Researcher: The target is an archaeal dinitrogenase iron-molybdenum cofactor biosynthesis domain-containing protein, or possibly one domain of it: MVHVERIEFGEIVIEGRRYAHDVTIHPDGRVTPRSGGHHIRREEVEVVLREGAEVVVVGCGIYGVAKMREEDVEALRSKGAEIHLLKSPDAVEVLKKLSGKRRVGAIIHVTC

The starting binder is a nanobody, numbered sequentially rather than by an antibody scheme: EVQLVESGGGLVQAGGSLRLSCVASGITFGNYAMAWYRQPPGNERDWVATINNWGTFYADSVKGRFTVSRDNAKNTLYLQMNSLEPEDTATYYCWDSRYDIWGQGTLVTVSS

Folding the sequences together gives this model.
Amino acid sequence: MVHVERIEFGEIVIEGRRYAHDVTIHPDGRVTPRSGGHHIRREEVEVVLREGAEVVVVGCGIYGVAKMREEDVEALRSKGAEIHLLKSPDAVEVLKKLSGKRRVGAIIHVTC
Amino acid sequence: EVQLVESGGGLVQAGGSLRLSCVASGITFGNYAMAWYRQPPGNERDWVATINNWGTFYADSVKGRFTVSRDNAKNTLYLQMNSLEPEDTATYYCWDSRYDIWGQGTLVTVSS
């Protein structure tokens, strides 16, 4: 899993590279863009689970405005998914702790 | 009270096979991710394989040679290791994501 350095409103820095958009961080370390704004879909989480994520970290924005539907979170958890939904700065701190220790997938909203 | 116990390690010649088992007590396996990690002598613990509700997943170094599976009725996780190489020598650890617990490990030594 790649090293996340920091997050600021509107950007996240990963392995020295700036991303001025939302990202999916894959368990193998790839960083890809995500769309969807404040709506984080079940399918986005399932992408990283289908790649072998042991835990999924969802960054809900700097102010926590982005959301997953409670129904989607419950459905994934009932299938055994470990999902952490946090404001994105807190999500980055969790990613730093888990990096290199677990196979982590992440979906990070970088604005509100 | 919650424990994972690995077994099945031993000394084997290169090209040989072993099957590791990890038996849980104090918990019941479910849909949650479980994994095998290994620690080669003098090195850090490396990911080997993960099973979750979405499939089975392998490190590139073991893909095609190792197979992870589980039998929830027996509370047992397995690692079938085929075509073993000297670089597979390590202590193998079972991990359970729900309780974030590790077994004590079982040593696998592959001689040339």
């Amino acid at each position: 899993m790649v090293h996340v350095e920091r997050i600021e409103f509107g950007e996240i820095v990963i392995e020295g590279r700036r991303y001025a958009h939302d990202v999916t961080i894959h368990p193998d370390g790839r960083v890809t863009p995500r769309s969807g704004g404040h709506h984080i879909r079940r399918e986005e989480v399932e992408v990283v689970l289908r790649e072998g994520a042991e835990v999924v970290v969802v960054g809900c924005g700097i102010y926590g405005v982005a959301k997953m539907r409670e129904e989607d979170v419950e459905a994934l958890r009932s299938k055994g998914a470990e999902i952490h939904l946090l404001k994105s700065p807190d999500a980055v701190e969790v990613l730093k702790k888990l990096s290199g220790k677990r196979r982590v997938g992440a979906i990070i909203h970088v604005t509100c | 009270e919650v424990q994972l116990v690995e077994s099945g390690g031993g000394l084997v010649q290169a090209g040989g096979s072993l099957r590791l088992s990890c038996v849980a007590s104090g918990i019941t396996f479910g849909n949650y991710a479980m994994a095998w990690y290994r620690q080669p002598p003098g090195n850090e613990r490396d990911w080997v394989a993960t099973i979750n509700n979405w499939g089975t997943f392998y490190a590139d170094s073991v893909k095609g040679r190792f197979t992870v599976s589980r039998d929830n009725a027996k509370n047992t996780l397995y690692l079938q290791m085929n075509s073993l190489e000297p670089e597979d020598t390590a202590t193998y650890y079972c991990w359970d994501s729900r309780y974030d617990i590790w077994g004590q490990g079982t040593l696998v030594t592959v001689s040339s």

Where does it sit?

Modeller: All structures and outcomes here come from computation, with nothing measured in the lab. The site spans the target's helical residues Leu49 to Glu51, Ser78 and Lys79, and loop residues Gly52 to Glu54, Gly80, Ala81, Arg102 and Arg103. The binder meets it with all three CDR loops and framework residues Tyr37 and Trp47. Each mutant is compared with the reference, the best design up to that point.

Researcher: What does p.Asn53His, in CDR2, do?

Modeller: It is predicted to be very harmful. The binder's Asn53 rests against the target's Lys79, and with histidine the complex can no longer be modelled reliably. A rigid ring may be too bulky here.

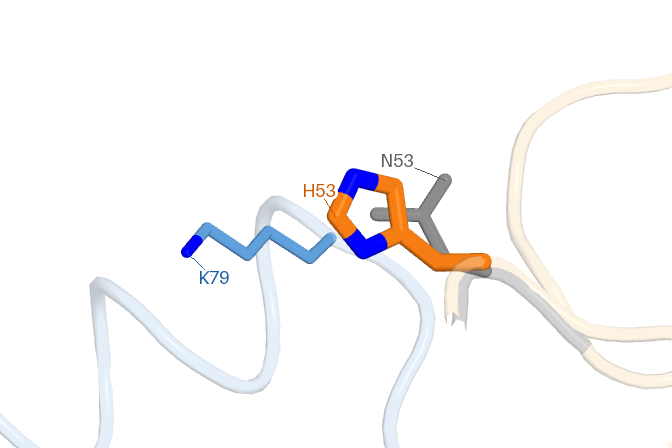
The p.Asn53His mutation near target Lys79, with the old side chain in gray, the new one in orange and target residues in blue. Dashes in these pictures mark polar contacts in a single prediction; the text counts only contacts that most of the models share.

Researcher: And p.Asn52Leu, next door?

Modeller: That mutant comes out far behind in the prediction. Asn52 hydrogen-bonds to the backbone of the target's Leu49 and Ala53. Leucine is similar in size but has no polar group, which may be why no dependable binding arrangement emerges.

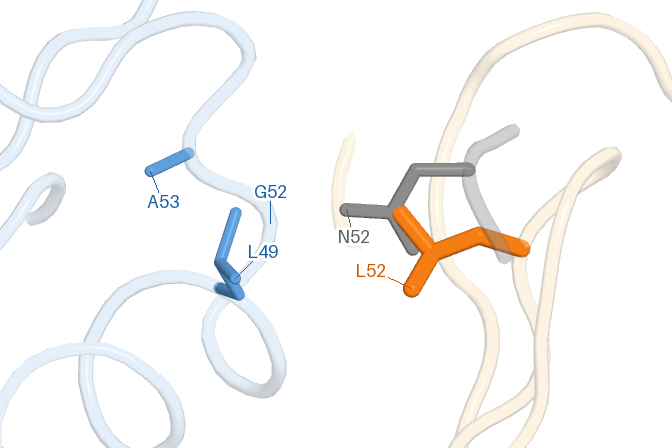
The p.Asn52Leu mutation with target Leu49, Gly52 and Ala53.

Researcher: What about p.Ala35Asp, in CDR1?

Modeller: A large predicted loss. Ala35 only grazes the target's Glu54, and the mutant's placement is uncertain. Aspartate would put a negative charge beside that glutamate, so repulsion is a plausible cause.

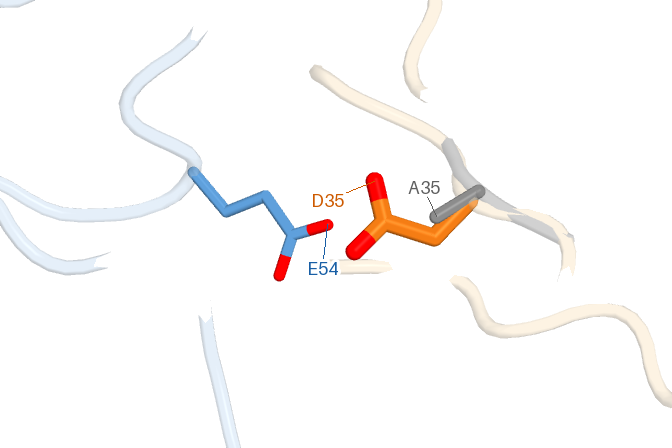
The p.Ala35Asp mutation, laid onto the earlier design's pose, with target Glu54.

Researcher: How does p.Trp95Arg fare, in CDR3?

Modeller: It is predicted to strengthen binding greatly, and becomes the reference. Trp95 lies against the target's Glu54 and Arg102. Arg95 brings a like charge close to Arg102, normally a drawback, but the surrounding contacts shift too. The binder's Ala35 now meets Glu54, Tyr37 hydrogen-bonds to the Arg103 backbone, and Thr50 leaves Glu54 to bond with the Gly52 backbone, while Asn52 loses its bond to Ala53. I infer that a flexible, positive side chain suits the area around Glu54, though the contacts don't settle the cause.

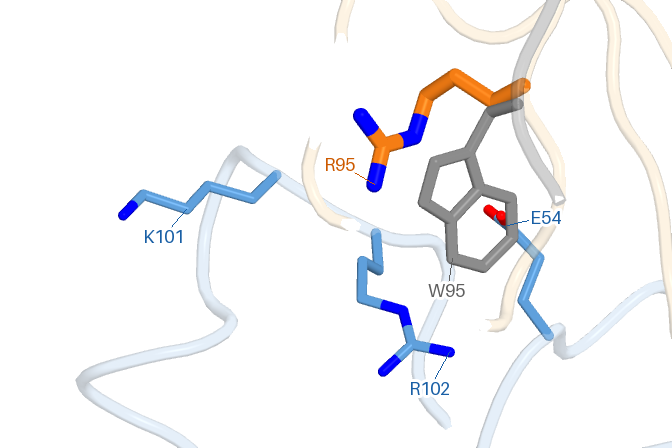
The p.Trp95Arg mutation with target Glu54, Lys101 and Arg102.

Researcher: With Arg95 in place, what does p.Asn52Tyr do?

Modeller: It is computed to be unfavorable. Tyr52 hydrogen-bonds to the backbone of the target's Ala53 instead of Leu49. The binder's Trp47 and Trp54 gain contacts, but in CDR1, Asn31, Tyr32 and Ala35 lose their packing against Lys79, Gly80 and Glu54, respectively. The larger ring seems to shift the binder at that loop's expense.

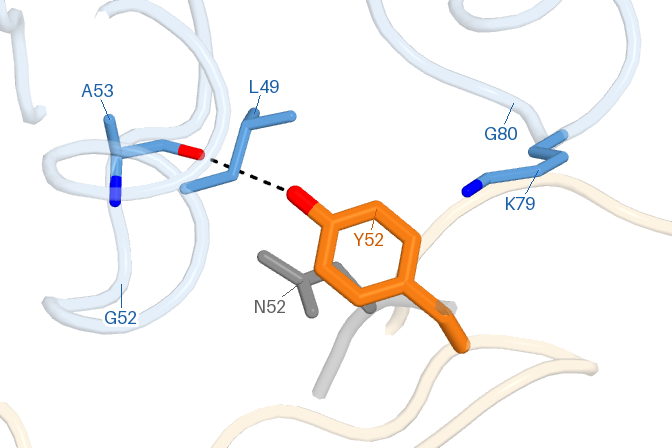
The p.Asn52Tyr mutation with target Leu49, Gly52, Ala53, Lys79 and Gly80.

Researcher: And p.Asn31Phe, in CDR1?

Modeller: It is predicted to be harmless but no improvement, so Asn31 stays. Asparagine hydrogen-bonds to the backbone of the target's Ser78 and Lys79, whereas phenylalanine lies across Ser78, Lys79 and Gly80. The binder's Asp100 also gains a salt bridge with Lys101. The new contacts apparently just offset the lost bonds.

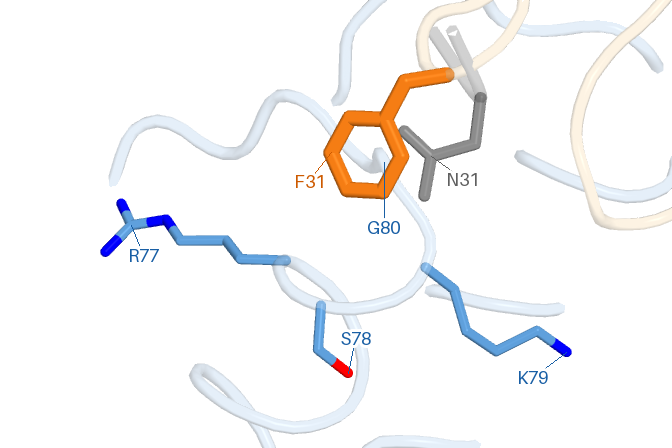
The p.Asn31Phe mutation with target Arg77, Ser78, Lys79 and Gly80.

Researcher: What happens with p.Trp54Tyr, in CDR2?

Modeller: The prediction puts it far behind. Trp54 hydrogen-bonds to the target's Glu46 and nestles against Glu46, Leu49, Arg50, Leu76, Lys79 and Ala81. Tyrosine keeps the hydrogen bond but no longer reaches Leu76, Lys79 or Ala81. That suggests the breadth of tryptophan's double ring matters, as it covers nonpolar surface that the smaller ring leaves open.

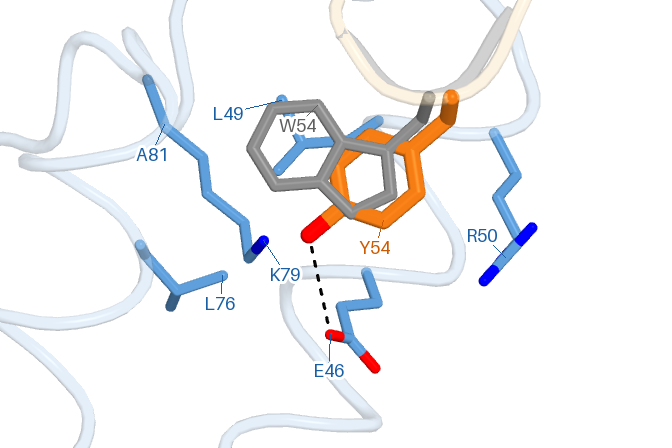
The p.Trp54Tyr mutation with target Glu46, Leu49, Arg50, Leu76, Lys79 and Ala81.

Researcher: What about p.Tyr32Ile, in CDR1?

Modeller: The predicted effect is neutral, and the reference stands. Isoleucine touches the target's Gly80 as tyrosine does, although the binder's Asn31 slips off Lys79. The aromatic ring appears dispensable.

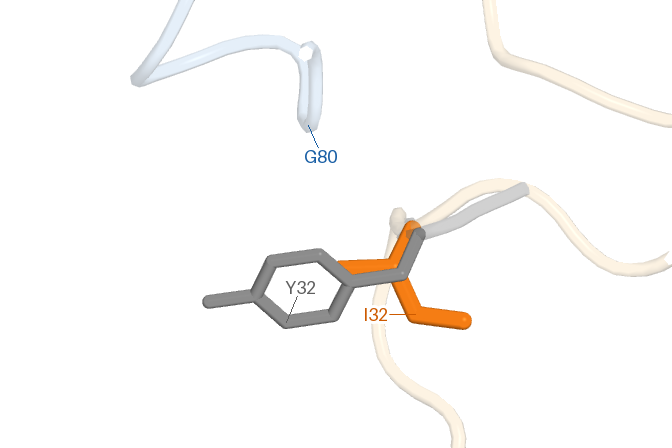
The p.Tyr32Ile mutation with target Gly80.

Researcher: How does p.Asn52Leu do on the Arg95 background?

Modeller: It is again predicted to weaken binding severely. Leucine cannot make Asn52's hydrogen bond to the target's Leu49 backbone, and the model finds no trustworthy fit. Tyrosine, which can still bond to backbone, costs less, so a polar group probably matters here.

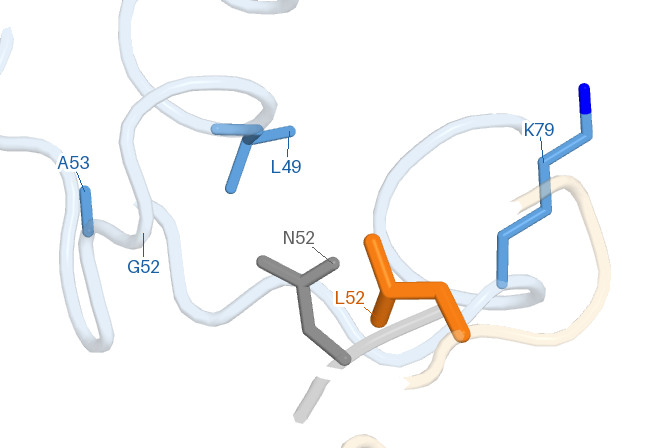
The p.Asn52Leu mutation with target Leu49, Gly52, Ala53 and Lys79.

Researcher: And p.Tyr32Ser?

Modeller: A predicted gain, so Ser32 joins Arg95 in the reference. Tyrosine sits against the target's Gly80, while serine hardly reaches it, and the contacts don't explain the benefit. Since isoleucine makes no difference, perhaps a small polar residue simply fits more easily than either larger one.

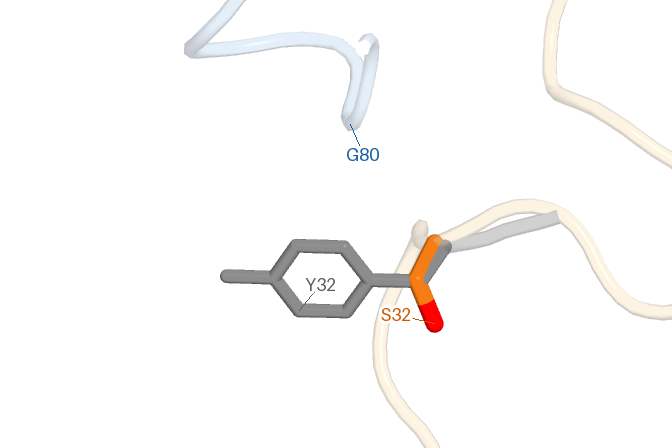
The p.Tyr32Ser mutation with target Gly80.

Researcher: What does p.Phe57Trp do, in CDR2?

Modeller: It comes out behind in the prediction. Tryptophan keeps phenylalanine's contacts with the target's Arg50, Glu51 and Gly52 and adds a hydrogen bond to the Arg50 backbone. The binder's Asn31, Ala33 and Asn52 gain contacts too, but Trp54 loses its packing against Glu46. Disturbing Trp54 might be the cost; in any case, extra contacts don't guarantee a better design.

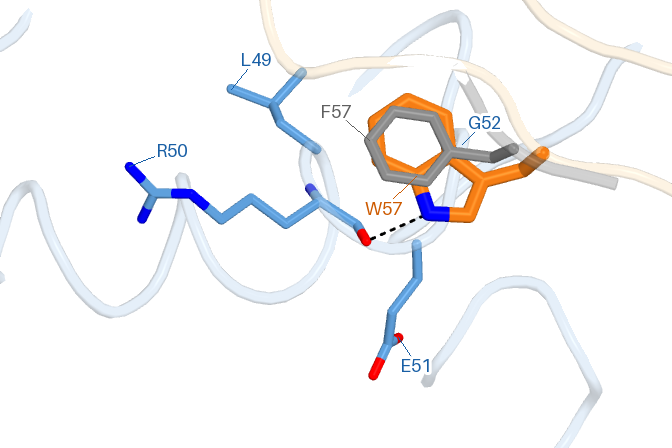
The p.Phe57Trp mutation with target Leu49, Arg50, Glu51 and Gly52.

Researcher: And p.Phe57Pro, at the same position?

Modeller: That one comes out level in the prediction, and Phe57 is kept. Proline still meets the target's Glu51 and Gly52 but gives up Arg50, and the binder's Ala35 loses touch with Glu54. An aromatic ring seems unnecessary here.

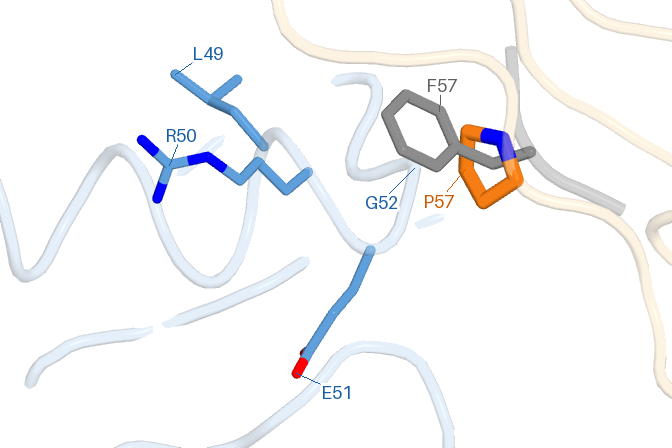
The p.Phe57Pro mutation with target Leu49, Arg50, Glu51 and Gly52.

Researcher: How about p.Ala33Tyr, in CDR1?

Modeller: It is predicted to be harmful. In this reference, Ala33 just brushes the target's Ala53, Glu54 and Gly80. Tyrosine presses against Ala53 and Glu54 and hydrogen-bonds to the Gly52 backbone. The binder's Ser97 gains contact with Glu54 while Ala35 loses it, so the ring may crowd an area that already fits.

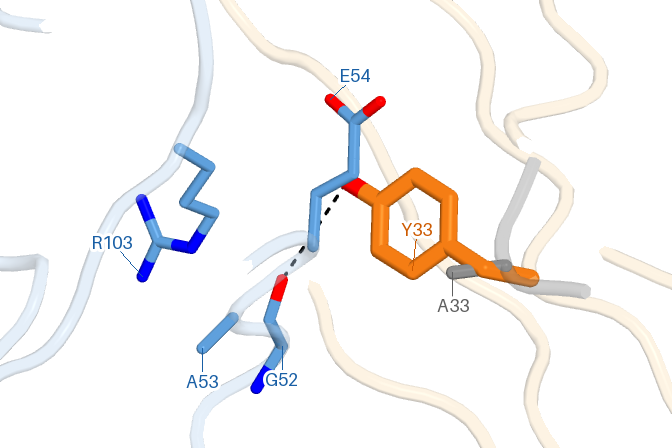
The p.Ala33Tyr mutation with target Gly52, Ala53, Glu54 and Arg103.

Researcher: What does p.Asn53Ser do?

Modeller: It is computed to be favorable, and is carried forward with Ser32 and Arg95. Like Asn53 in the reference, serine rests against the target's Lys79 and hydrogen-bonds to its backbone. The binder's Arg95 also gains packing against Arg102. Making the same bond with a shorter side chain may let the surfaces settle together.

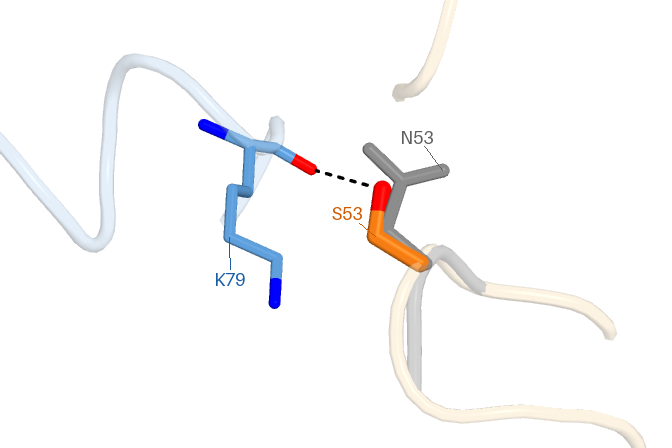
The p.Asn53Ser mutation with target Lys79.

Researcher: And from there, p.Ser53Gln?

Modeller: This is a predicted loss. Glutamine still touches the target's Lys79 but lacks serine's hydrogen bond to the backbone. Taken with histidine and asparagine, it suggests that position 53 prefers a short polar side chain.

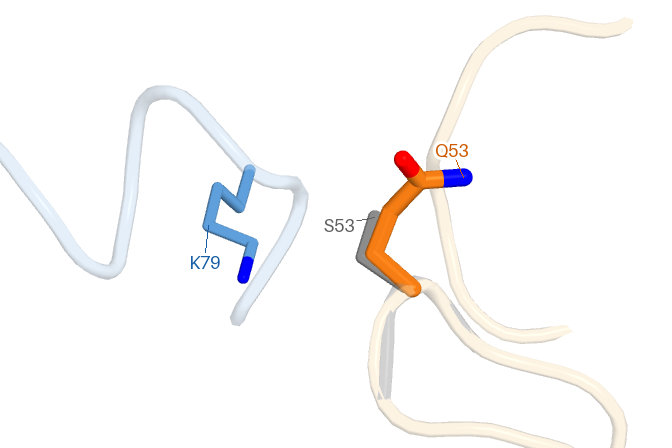
The p.Ser53Gln mutation with target Lys79.

Researcher: What happens with p.Trp54Gly?

Modeller: It is computed to be highly unfavorable. Glycine removes the side chain that bonds to the target's Glu46 and spans the patch from Leu49 to Leu76 and Ala81, and no convincing complex remains. As with tyrosine, the result points to Trp54 as an anchor.

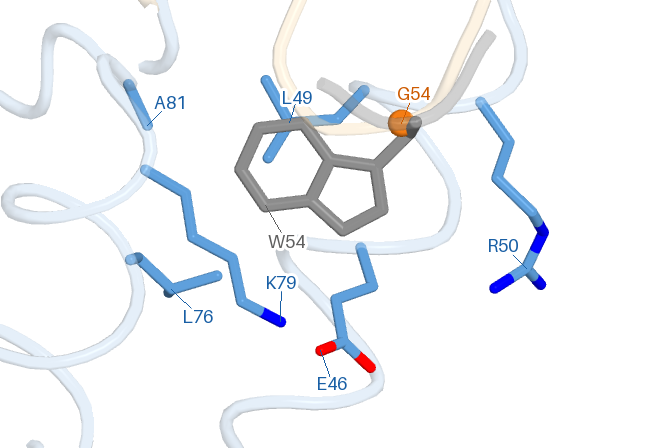
The p.Trp54Gly mutation with target Glu46, Leu49, Arg50, Leu76, Lys79 and Ala81.

Researcher: And p.Thr50Phe, in CDR2?

Modeller: It is predicted to weaken binding sharply. Thr50 touches the target's Gly52 and hydrogen-bonds to its backbone. Phenylalanine spreads over Gly52, Ala53 and Glu54 without that bond. The binder's Ala35 and Tyr37 lose their packing against Glu54, and Tyr37 loses its bond to the Arg103 backbone. The ring probably wedges these surfaces apart.

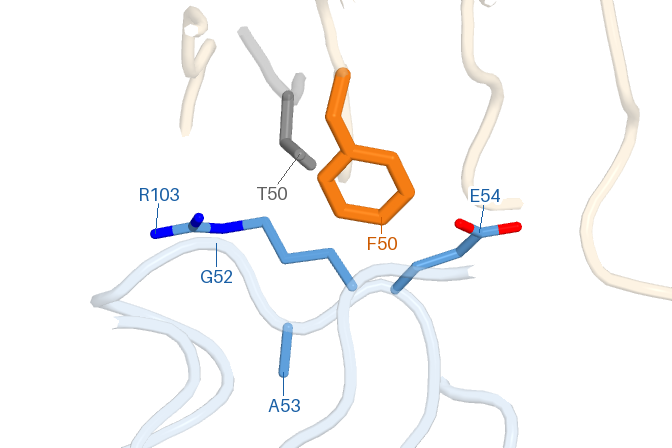
The p.Thr50Phe mutation with target Gly52, Ala53, Glu54 and Arg103.

Researcher: Which design is best overall?

Modeller: The one combining p.Tyr32Ser, p.Asn53Ser and p.Trp95Arg, which comes out far ahead of the start in the prediction: EVQLVESGGGLVQAGGSLRLSCVASGITFGNSAMAWYRQPPGNERDWVATINSWGTFYADSVKGRFTVSRDNAKNTLYLQMNSLEPEDTATYYCRDSRYDIWGQGTLVTVSS

Its interface is modelled with confidence. Here Arg95 forms a salt bridge with the target's Glu54 while still lying against Arg102, and the backbone of the binder's Ser97 hydrogen-bonds to Arg102.

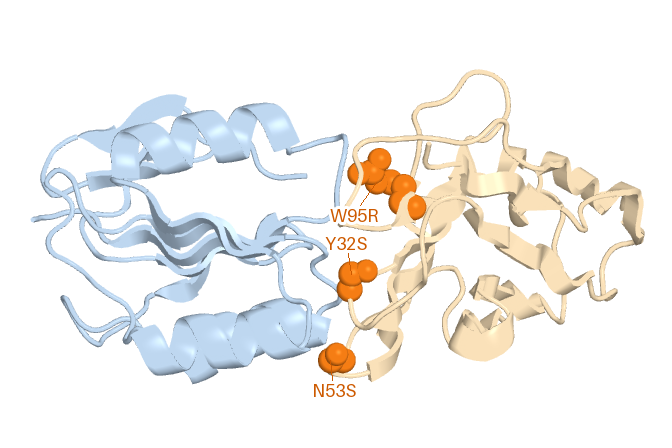
The whole final complex, with the target in pale blue, the binder in pale orange and side chains that differ from the start as orange spheres.

Researcher: So what does this target want from a binder?

Modeller: The predictions favor tryptophan at binder position 54, covering the target's patch around Leu49, Leu76 and Ala81 and bonding to Glu46. Around it they favor compact polar residues that reach the target's backbone: Thr50 to Gly52, Asn52 to Leu49 and Ser53 to Lys79. Near the target's Glu54 they favor arginine at binder position 95, alongside Tyr37 and small residues at 33 and 35. Serine is preferred at 32, while 31 tolerates phenylalanine and 57 tolerates proline.

They argue against shrinking Trp54, placing an acid near the target's Glu54, or trading the backbone bonds at binder positions 50, 52 and 53 for nonpolar or longer side chains. Bigger rings at 33 and 57 are also disfavored, even though they add contacts.